# Fitting a Minibinder to a Cas2-like Domain

How do you grip a surface that is both oily and charged? This site, on the central Cas2-like domain of a PaaX-like transcriptional repressor from Candidatus Doudnabacteria, sets aromatic rings among acidic, basic and other polar side chains, mostly on helices. Covering a ring releases water favourably, but covering a polar group costs energy unless it finds a new partner.

Here is the target: MPKAAKWDGRWWAVLADIPVKDRVWADQFRVKVKTLGFYPLQRTVWFYPFDPRDEIDFVAEFYHVYRFVTVIRVDKLNENDRQTLQKYFRDQKII

Here is the starting minibinder, 93 residues long: MTFEEAVDEVMDSVKGRSRRIQRFVLVDMLDKNKDLVKAENPEEIAKVLEKIPDLDRPFGEEYVNKVENGEFDKEETKKHIKIVKEKIKKYDQ

Every structure and outcome here is a computer prediction, with nothing measured in a laboratory. Each round makes substitutions in the template, meaning the best design so far.

## Round 1: p.Arg20Ser and p.Leu55Ala

Binder Arg20, on helix 2, grazes target Leu36 and Tyr48, while binder Leu55, in a loop, rests on target Phe58 and Phe62. Does shortening both favour or disfavour binding?

It favours predicted binding, and this becomes the template. Binder Ser20 hydrogen-bonds to the backbone of target Met1, binder Ser18 gains a hydrogen bond to target Glu55, and binder Ala55 keeps only target Phe62. The new polar bonds may outweigh the lost packing, though neither substitution can be credited alone.

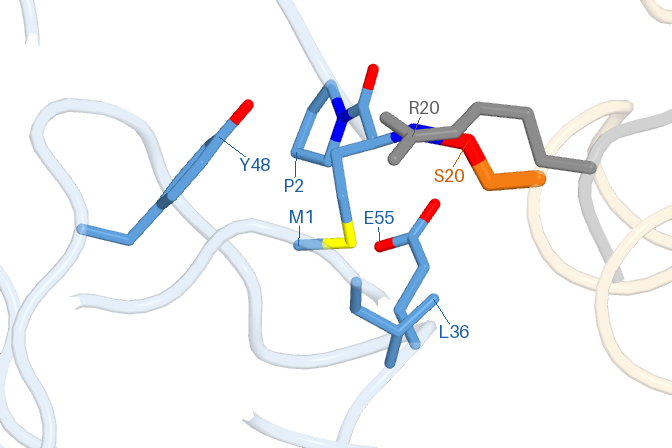
The p.Arg20Ser site, with the old side chain gray, the new one orange, and target residues including Met1, Leu36, Tyr48 and Glu55 blue. Dashes in these pictures mark polar contacts in a single prediction; the text counts only contacts that most of the models share.

## Round 2: p.Ala55Leu and p.Asp56Leu

Binder loop residues Ala55 and Asp56 both touch target Phe62. With leucine at each, does the variant gain or lose affinity?

It gains predicted affinity, and both leucines are carried forward. The restored Leu55 reaches target Phe58 and Phe62 again, and binder Leu56 lies against Phe62. Leucine plausibly suits an aromatic face better than a carboxylate does, but the recovered packing next door may also contribute.

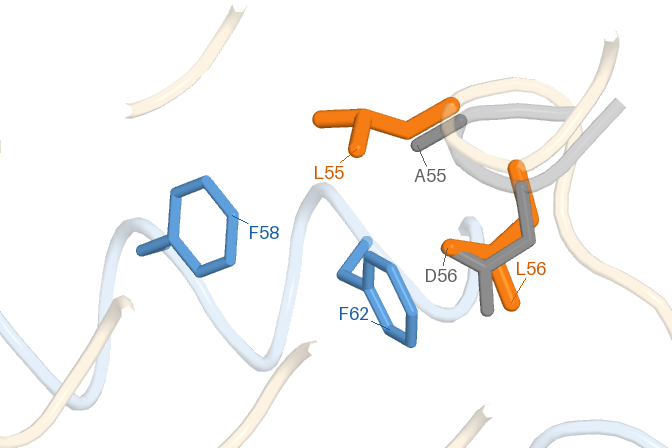
Substitutions p.Ala55Leu and p.Asp56Leu with target Phe58 and Phe62.

## Round 3: p.Asp31Tyr and p.Lys32Arg

On helix 2, binder Asp31 forms a salt bridge with target Lys32, and the binder's own Lys32 hydrogen-bonds to target Gln28. Are tyrosine and arginine an upgrade or a downgrade?

A large predicted downgrade, so the template stands. The variant cannot be placed reliably on the target. Tyrosine has no charge to sustain the salt bridge, which is one possible cause.

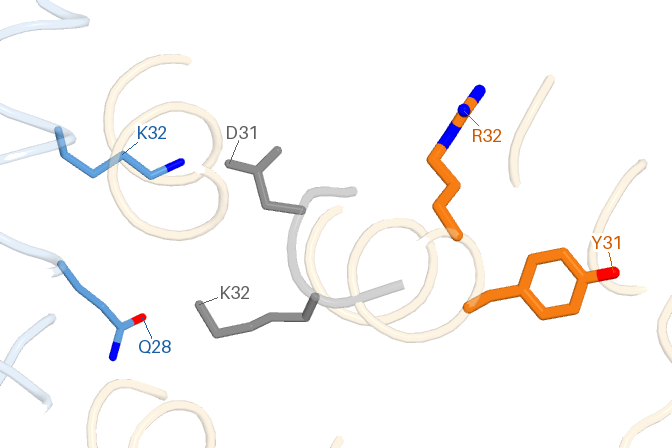
Substitutions p.Asp31Tyr and p.Lys32Arg, laid onto the template's pose, with target Gln28 and Lys32.

## Round 4: p.Lys32Val and p.Glu50Arg

Binder Lys32 bonds to target Gln28, while binder Glu50, on helix 3, only brushes target Trp25. Do valine and arginine favour or disfavour binding?

They strongly disfavour modelled binding and are dropped. Neither holds a steady target contact. Binder Lys51 also loses its backbone hydrogen bond with target Gln28, and binder Pro53 leaves target Tyr63. This edge of the interface seems to loosen, whether from the lost donor or the reversed charge.

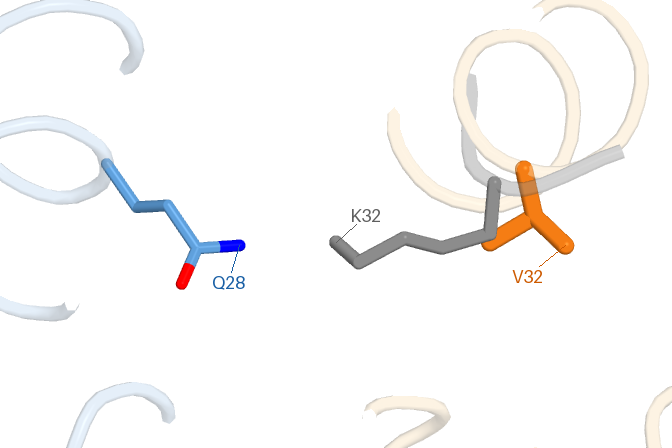
Substitution p.Lys32Val with target Gln28.

## Round 5: p.Ile21His

Binder Ile21, on helix 2, lies against target Asp54, Glu55 and Phe58. Does a histidine variant gain or lose affinity?

It gains computed affinity and becomes the template. His21 keeps target Phe58 and hydrogen-bonds to target Asp54. Binder Ser20 switches from target Met1 to Glu55, and binder Asp54 gains a backbone hydrogen bond with target His64, although binder Val14 and Leu55 let go of target Phe58. Histidine probably suits this boundary by offering a ring to the aromatic neighbour and a donor to the acidic one.

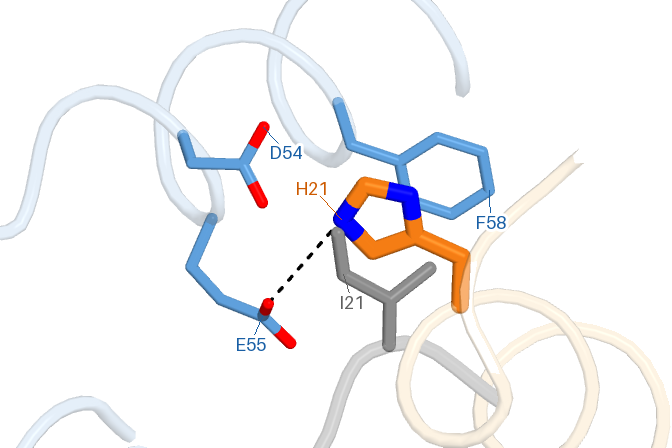
Substitution p.Ile21His with target Asp54, Glu55 and Phe58.

## Round 6: p.His21Tyr

Binder His21 now spans target Asp54 and Phe58. Is tyrosine, another ring with a donor, an upgrade or a downgrade?

A large computed downgrade, so histidine stays. Tyr21 touches target Phe58 and Phe62 but makes no bond to target Asp54. Binder Ser20 loses its bond to target Glu55, and binder Arg17 and Val25 come off Phe58. The longer side chain likely disturbs its neighbours' fit.

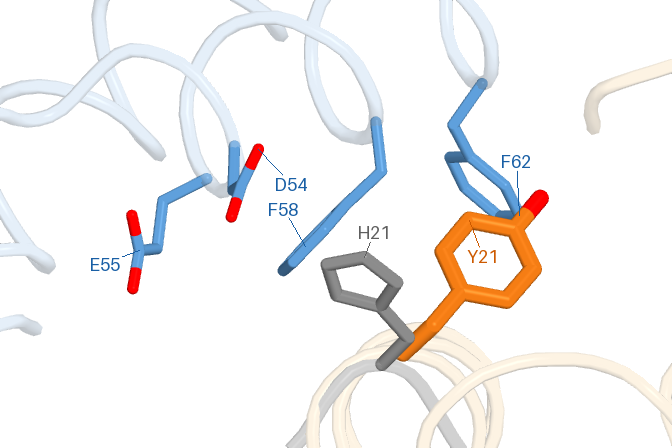
Substitution p.His21Tyr with target Asp54, Glu55, Phe58 and Phe62.

## Round 7: p.Phe24Lys

Binder Phe24, on helix 2, sits among target Lys32, Phe58, Val59, Phe62 and Tyr63. Does lysine here favour or disfavour binding?

It strongly disfavours predicted binding and is not kept. No dependable arrangement of the complex emerges. Presumably a flexible, charged chain cannot replace a flat ring in a largely hydrophobic pocket already bordered by a lysine.

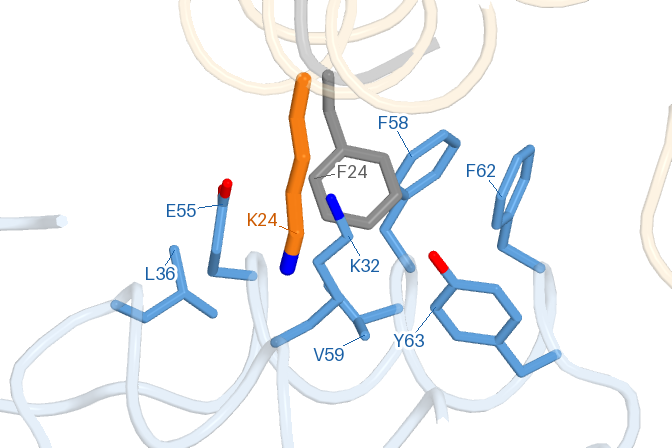
Substitution p.Phe24Lys, laid onto the template's pose, with target residues including Lys32, Phe58, Val59, Phe62 and Tyr63.

## Round 8: p.Leu55Tyr

In the binder's loop, Leu55 now contacts only target Phe62. Does a tyrosine variant gain or lose affinity?

It loses a great deal of predicted affinity, and leucine remains. The binder's placement becomes uncertain, so contacts cannot tell us why. Either the ring's bulk or its hydroxyl could be responsible.

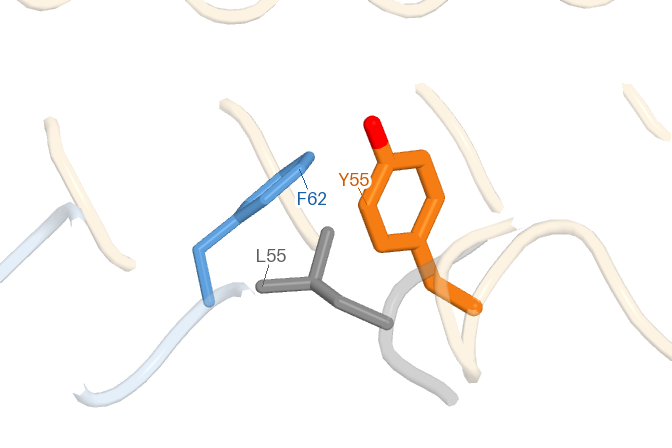
Substitution p.Leu55Tyr with target Phe62.

## Round 9: p.Asp28Phe and p.Lys51Arg

Binder Asp28, on helix 2, touches target Phe62 and Tyr63, hydrogen-bonding to the latter. Binder Lys51, on helix 3, lies along target Val24 and Gln28, with a backbone hydrogen bond to Gln28. Are phenylalanine and arginine an upgrade or a downgrade?

A steep modelled downgrade, and both are discarded. The complex has no trustworthy geometry. Phenylalanine cannot replace aspartate's hydrogen bond, though the broader tip of arginine may matter too.

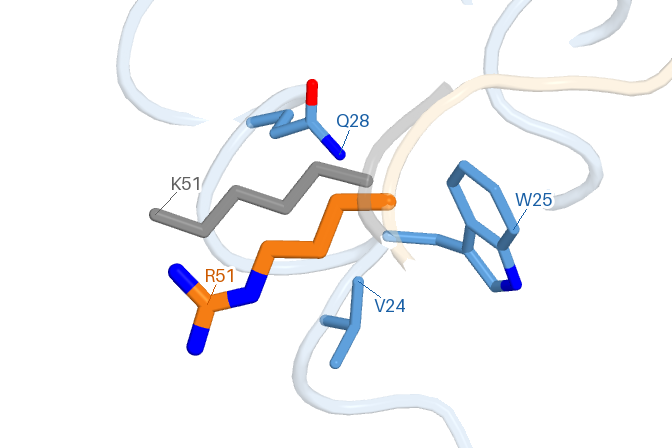
Substitution p.Lys51Arg, laid onto the template's pose, with target Val24, Trp25 and Gln28.

## Round 10: p.Ile52Leu and p.Asp54Leu

In the loop, binder Ile52 skims target Trp25, while binder Asp54 leans on target His64 and shares a backbone hydrogen bond with it. Do two leucines favour or disfavour binding?

They are predicted to disfavour it heavily, leaving the template unchanged. No convincing bound position is found. A backbone bond depends on loop shape, which either side chain might help to set.

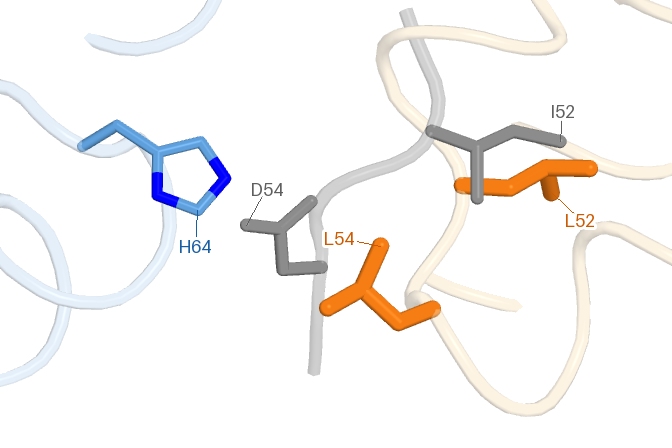
Substitutions p.Ile52Leu and p.Asp54Leu, laid onto the template's pose, with target His64.

## Round 11: p.Asp28Trp and p.Pro53Ala

Binder Asp28 bonds to target Tyr63, and the binder's loop residue Pro53 nestles against target Trp25, Phe62 and Tyr63. With tryptophan and alanine, does the variant gain or lose affinity?

Expected affinity falls sharply, and the pair is set aside. Where the binder sits is unresolved. Tryptophan may crowd the interface, while alanine gives up both proline's rigidity and its fit against aromatic rings.

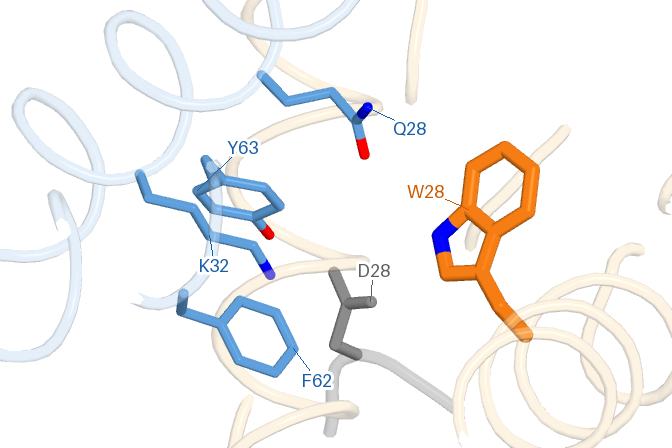
Substitution p.Asp28Trp, laid onto the template's pose, with target Gln28, Lys32, Phe62 and Tyr63.

## Round 12: p.Phe24Ile and p.Asp28Ile

Binder Phe24 and Asp28, a helical turn apart, both reach target Phe62 and Tyr63. Is isoleucine at each an upgrade or a downgrade?

A large predicted downgrade, so neither is kept. Binder Ile24 touches target Leu36, Glu55, Phe58 and Val59, and binder Ile28 meets target Lys32 and Phe62. Neither reaches Tyr63, and contacts with target Gln28, Trp25 and His64 are lost elsewhere. Hydrophobicity alone apparently cannot make up for shape and hydrogen bonding.

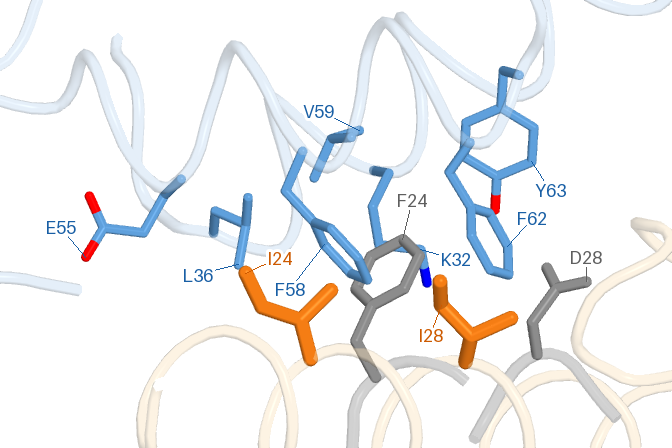
Substitutions p.Phe24Ile and p.Asp28Ile with target residues including Leu36, Phe58, Phe62 and Tyr63.

## Round 13: p.Lys51Glu and p.Asp54Asn

Binder Lys51 engages target Val24 and Gln28, and binder Asp54 engages target His64. Does reversing the first charge and neutralising the second favour or disfavour binding?

It strongly disfavours computed binding, and the template holds. The variant has no reliable docked position. These side chains may matter even though their hydrogen bonds to the target involve backbone, but their effects cannot be separated.

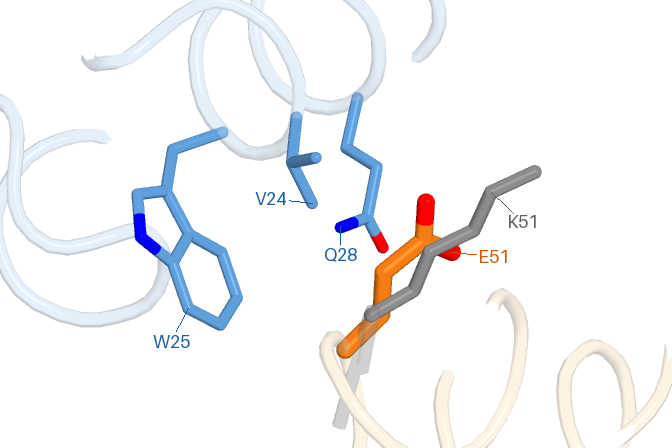
Substitution p.Lys51Glu, laid onto the template's pose, with target Val24, Trp25 and Gln28.

## Round 14: p.Glu50Phe

Binder Glu50 makes only glancing contact with target Val24 and Trp25. Does a phenylalanine variant gain or lose affinity?

It loses much of its modelled affinity, so glutamate stays. Phe50 scarcely reaches target Trp25, and binder Asp28 even gains a salt bridge with target Lys32. The contacts do not explain this loss.

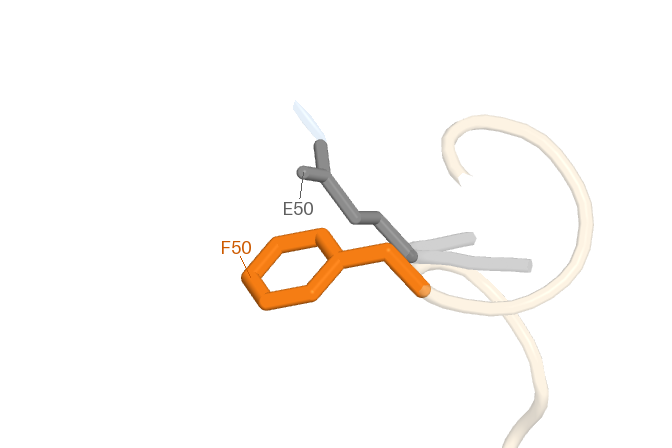
Substitution p.Glu50Phe, with no target residue close enough to be drawn.

## Round 15: p.Phe24Tyr and p.Asp28Glu

Binder Phe24 fills its pocket, with binder Asp28 bonded to target Tyr63 alongside. Is adding a hydroxyl to one and a methylene to the other an upgrade or a downgrade?

A large computed downgrade, and the pair is dropped. Binder Glu28 preserves aspartate's contacts, but binder Tyr24 retains only target Lys32 and Phe58, losing Val59, Phe62 and Tyr63. Together, these small additions seem to unseat the ring.

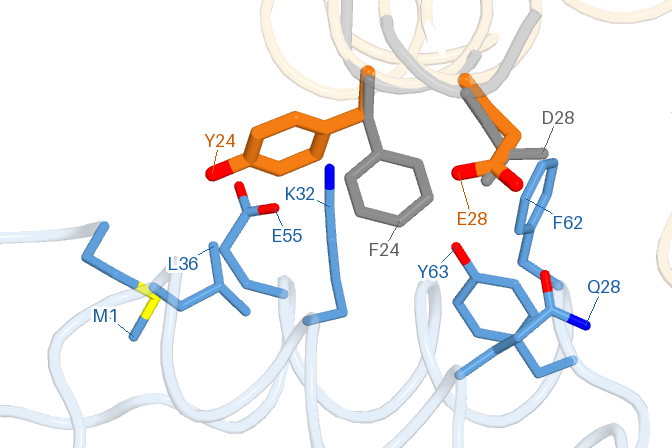
Substitutions p.Phe24Tyr and p.Asp28Glu with target residues including Lys32, Phe62 and Tyr63.

## Round 16: p.Phe24Tyr

Now binder Phe24 changes alone, amid target Lys32, Phe58, Val59, Phe62 and Tyr63. Does the hydroxyl by itself favour or disfavour binding?

It strongly disfavours predicted binding, so phenylalanine remains. Yet Tyr24 keeps all those neighbours and adds a hydrogen bond to target Tyr63, so the contacts give no explanation. Perhaps stripping water from the hydroxyl costs more than that bond repays.

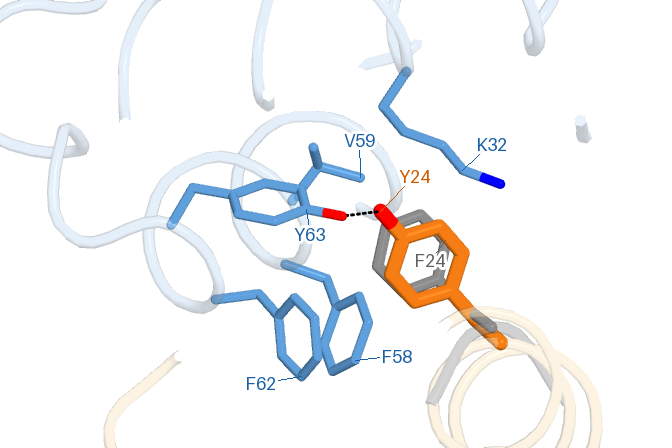
Substitution p.Phe24Tyr with target Lys32, Phe58, Val59, Phe62 and Tyr63.

## Round 17: p.Arg17Leu and p.Leu55Gln

Binder Arg17, in a loop, lies over target Phe58 and forms a salt bridge with target Glu61, while binder Leu55 touches target Phe62. With leucine and glutamine, does the variant gain or lose affinity?

It loses predicted affinity and is not adopted. Each new residue keeps its aromatic partner, but the salt bridge is gone. Binder Val25 also leaves target Phe58, and binder Asp54 loses its bond to target His64. The missing charge and the added polarity beside Phe62 could each contribute.

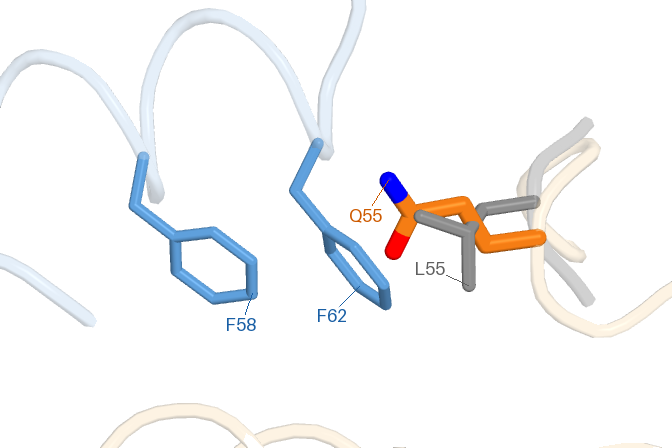
Substitution p.Leu55Gln with target Phe58 and Phe62.

## Round 18: p.Leu55Phe

Binder Leu55 rests against target Phe62. Is phenylalanine an upgrade or a downgrade?

Neither; the prediction is a sideways move, and leucine stays. Phe55 reaches target Phe58, Glu61 and Phe62, while binder Pro53 loses target Tyr63, so gain and loss may cancel. Since a ring is tolerated, the hydroxyl looks the likelier cause of tyrosine's result in round 8.

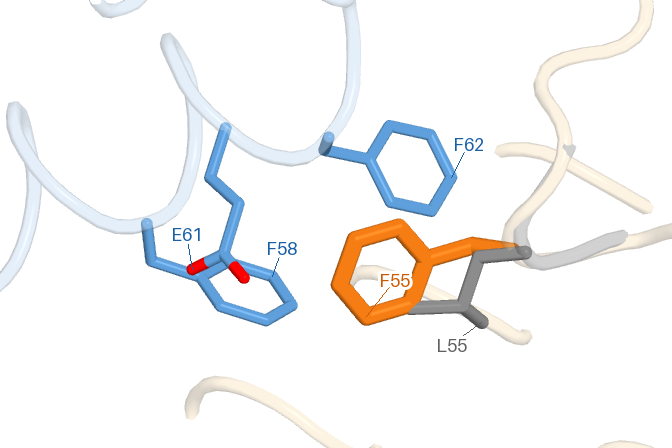
Substitution p.Leu55Phe with target Phe58, Glu61 and Phe62.

## The design with p.Arg20Ser, p.Ile21His and p.Asp56Leu

The best design overall is the template from round 5: MTFEEAVDEVMDSVKGRSRSHQRFVLVDMLDKNKDLVKAENPEEIAKVLEKIPDLLRPFGEEYVNKVENGEFDKEETKKHIKIVKEKIKKYDQ

It is predicted to bind far better than the start, and its interface is modelled with confidence.

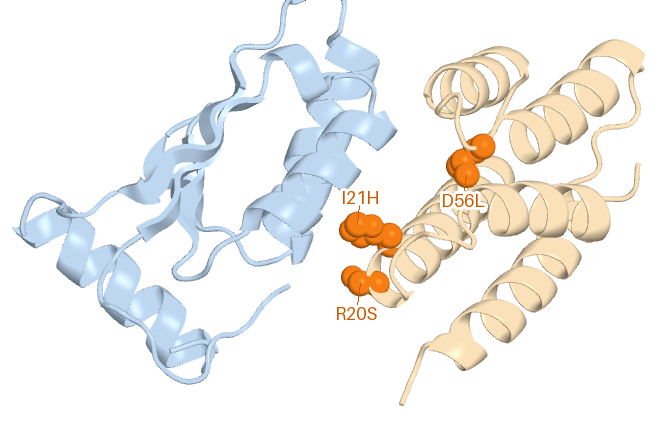
The whole final complex, with the target pale blue, the binder pale orange, and side chains that differ from the start as orange spheres.

So what does this target want from a binder? At the centre, the predictions favour phenylalanine at binder position 24, set among target Phe58, Val59, Phe62 and Tyr63, with binder Asp28 hydrogen-bonding to that tyrosine. Around it they favour nonpolar cover for the target's rings, supplied by binder Val25, Pro53, Leu56 and either leucine or phenylalanine at 55.

At the rim, they favour matched polar partners. Binder His21, Ser20 and Arg17 meet target Asp54, Glu55 and Glu61 respectively, and binder Asp31 pairs with target Lys32. Binder Lys32 and Lys51 hold target Gln28, while binder Asp54 holds target His64. Of these rim positions, only 21 is tested alone, so the other preferences are less certain.

The predictions argue against tyrosine at binder positions 21, 24 and 55, lysine at 24 and, on paired evidence only, hydrophobic replacements for Asp28. They also counsel keeping binder Glu50, however little of the target it touches.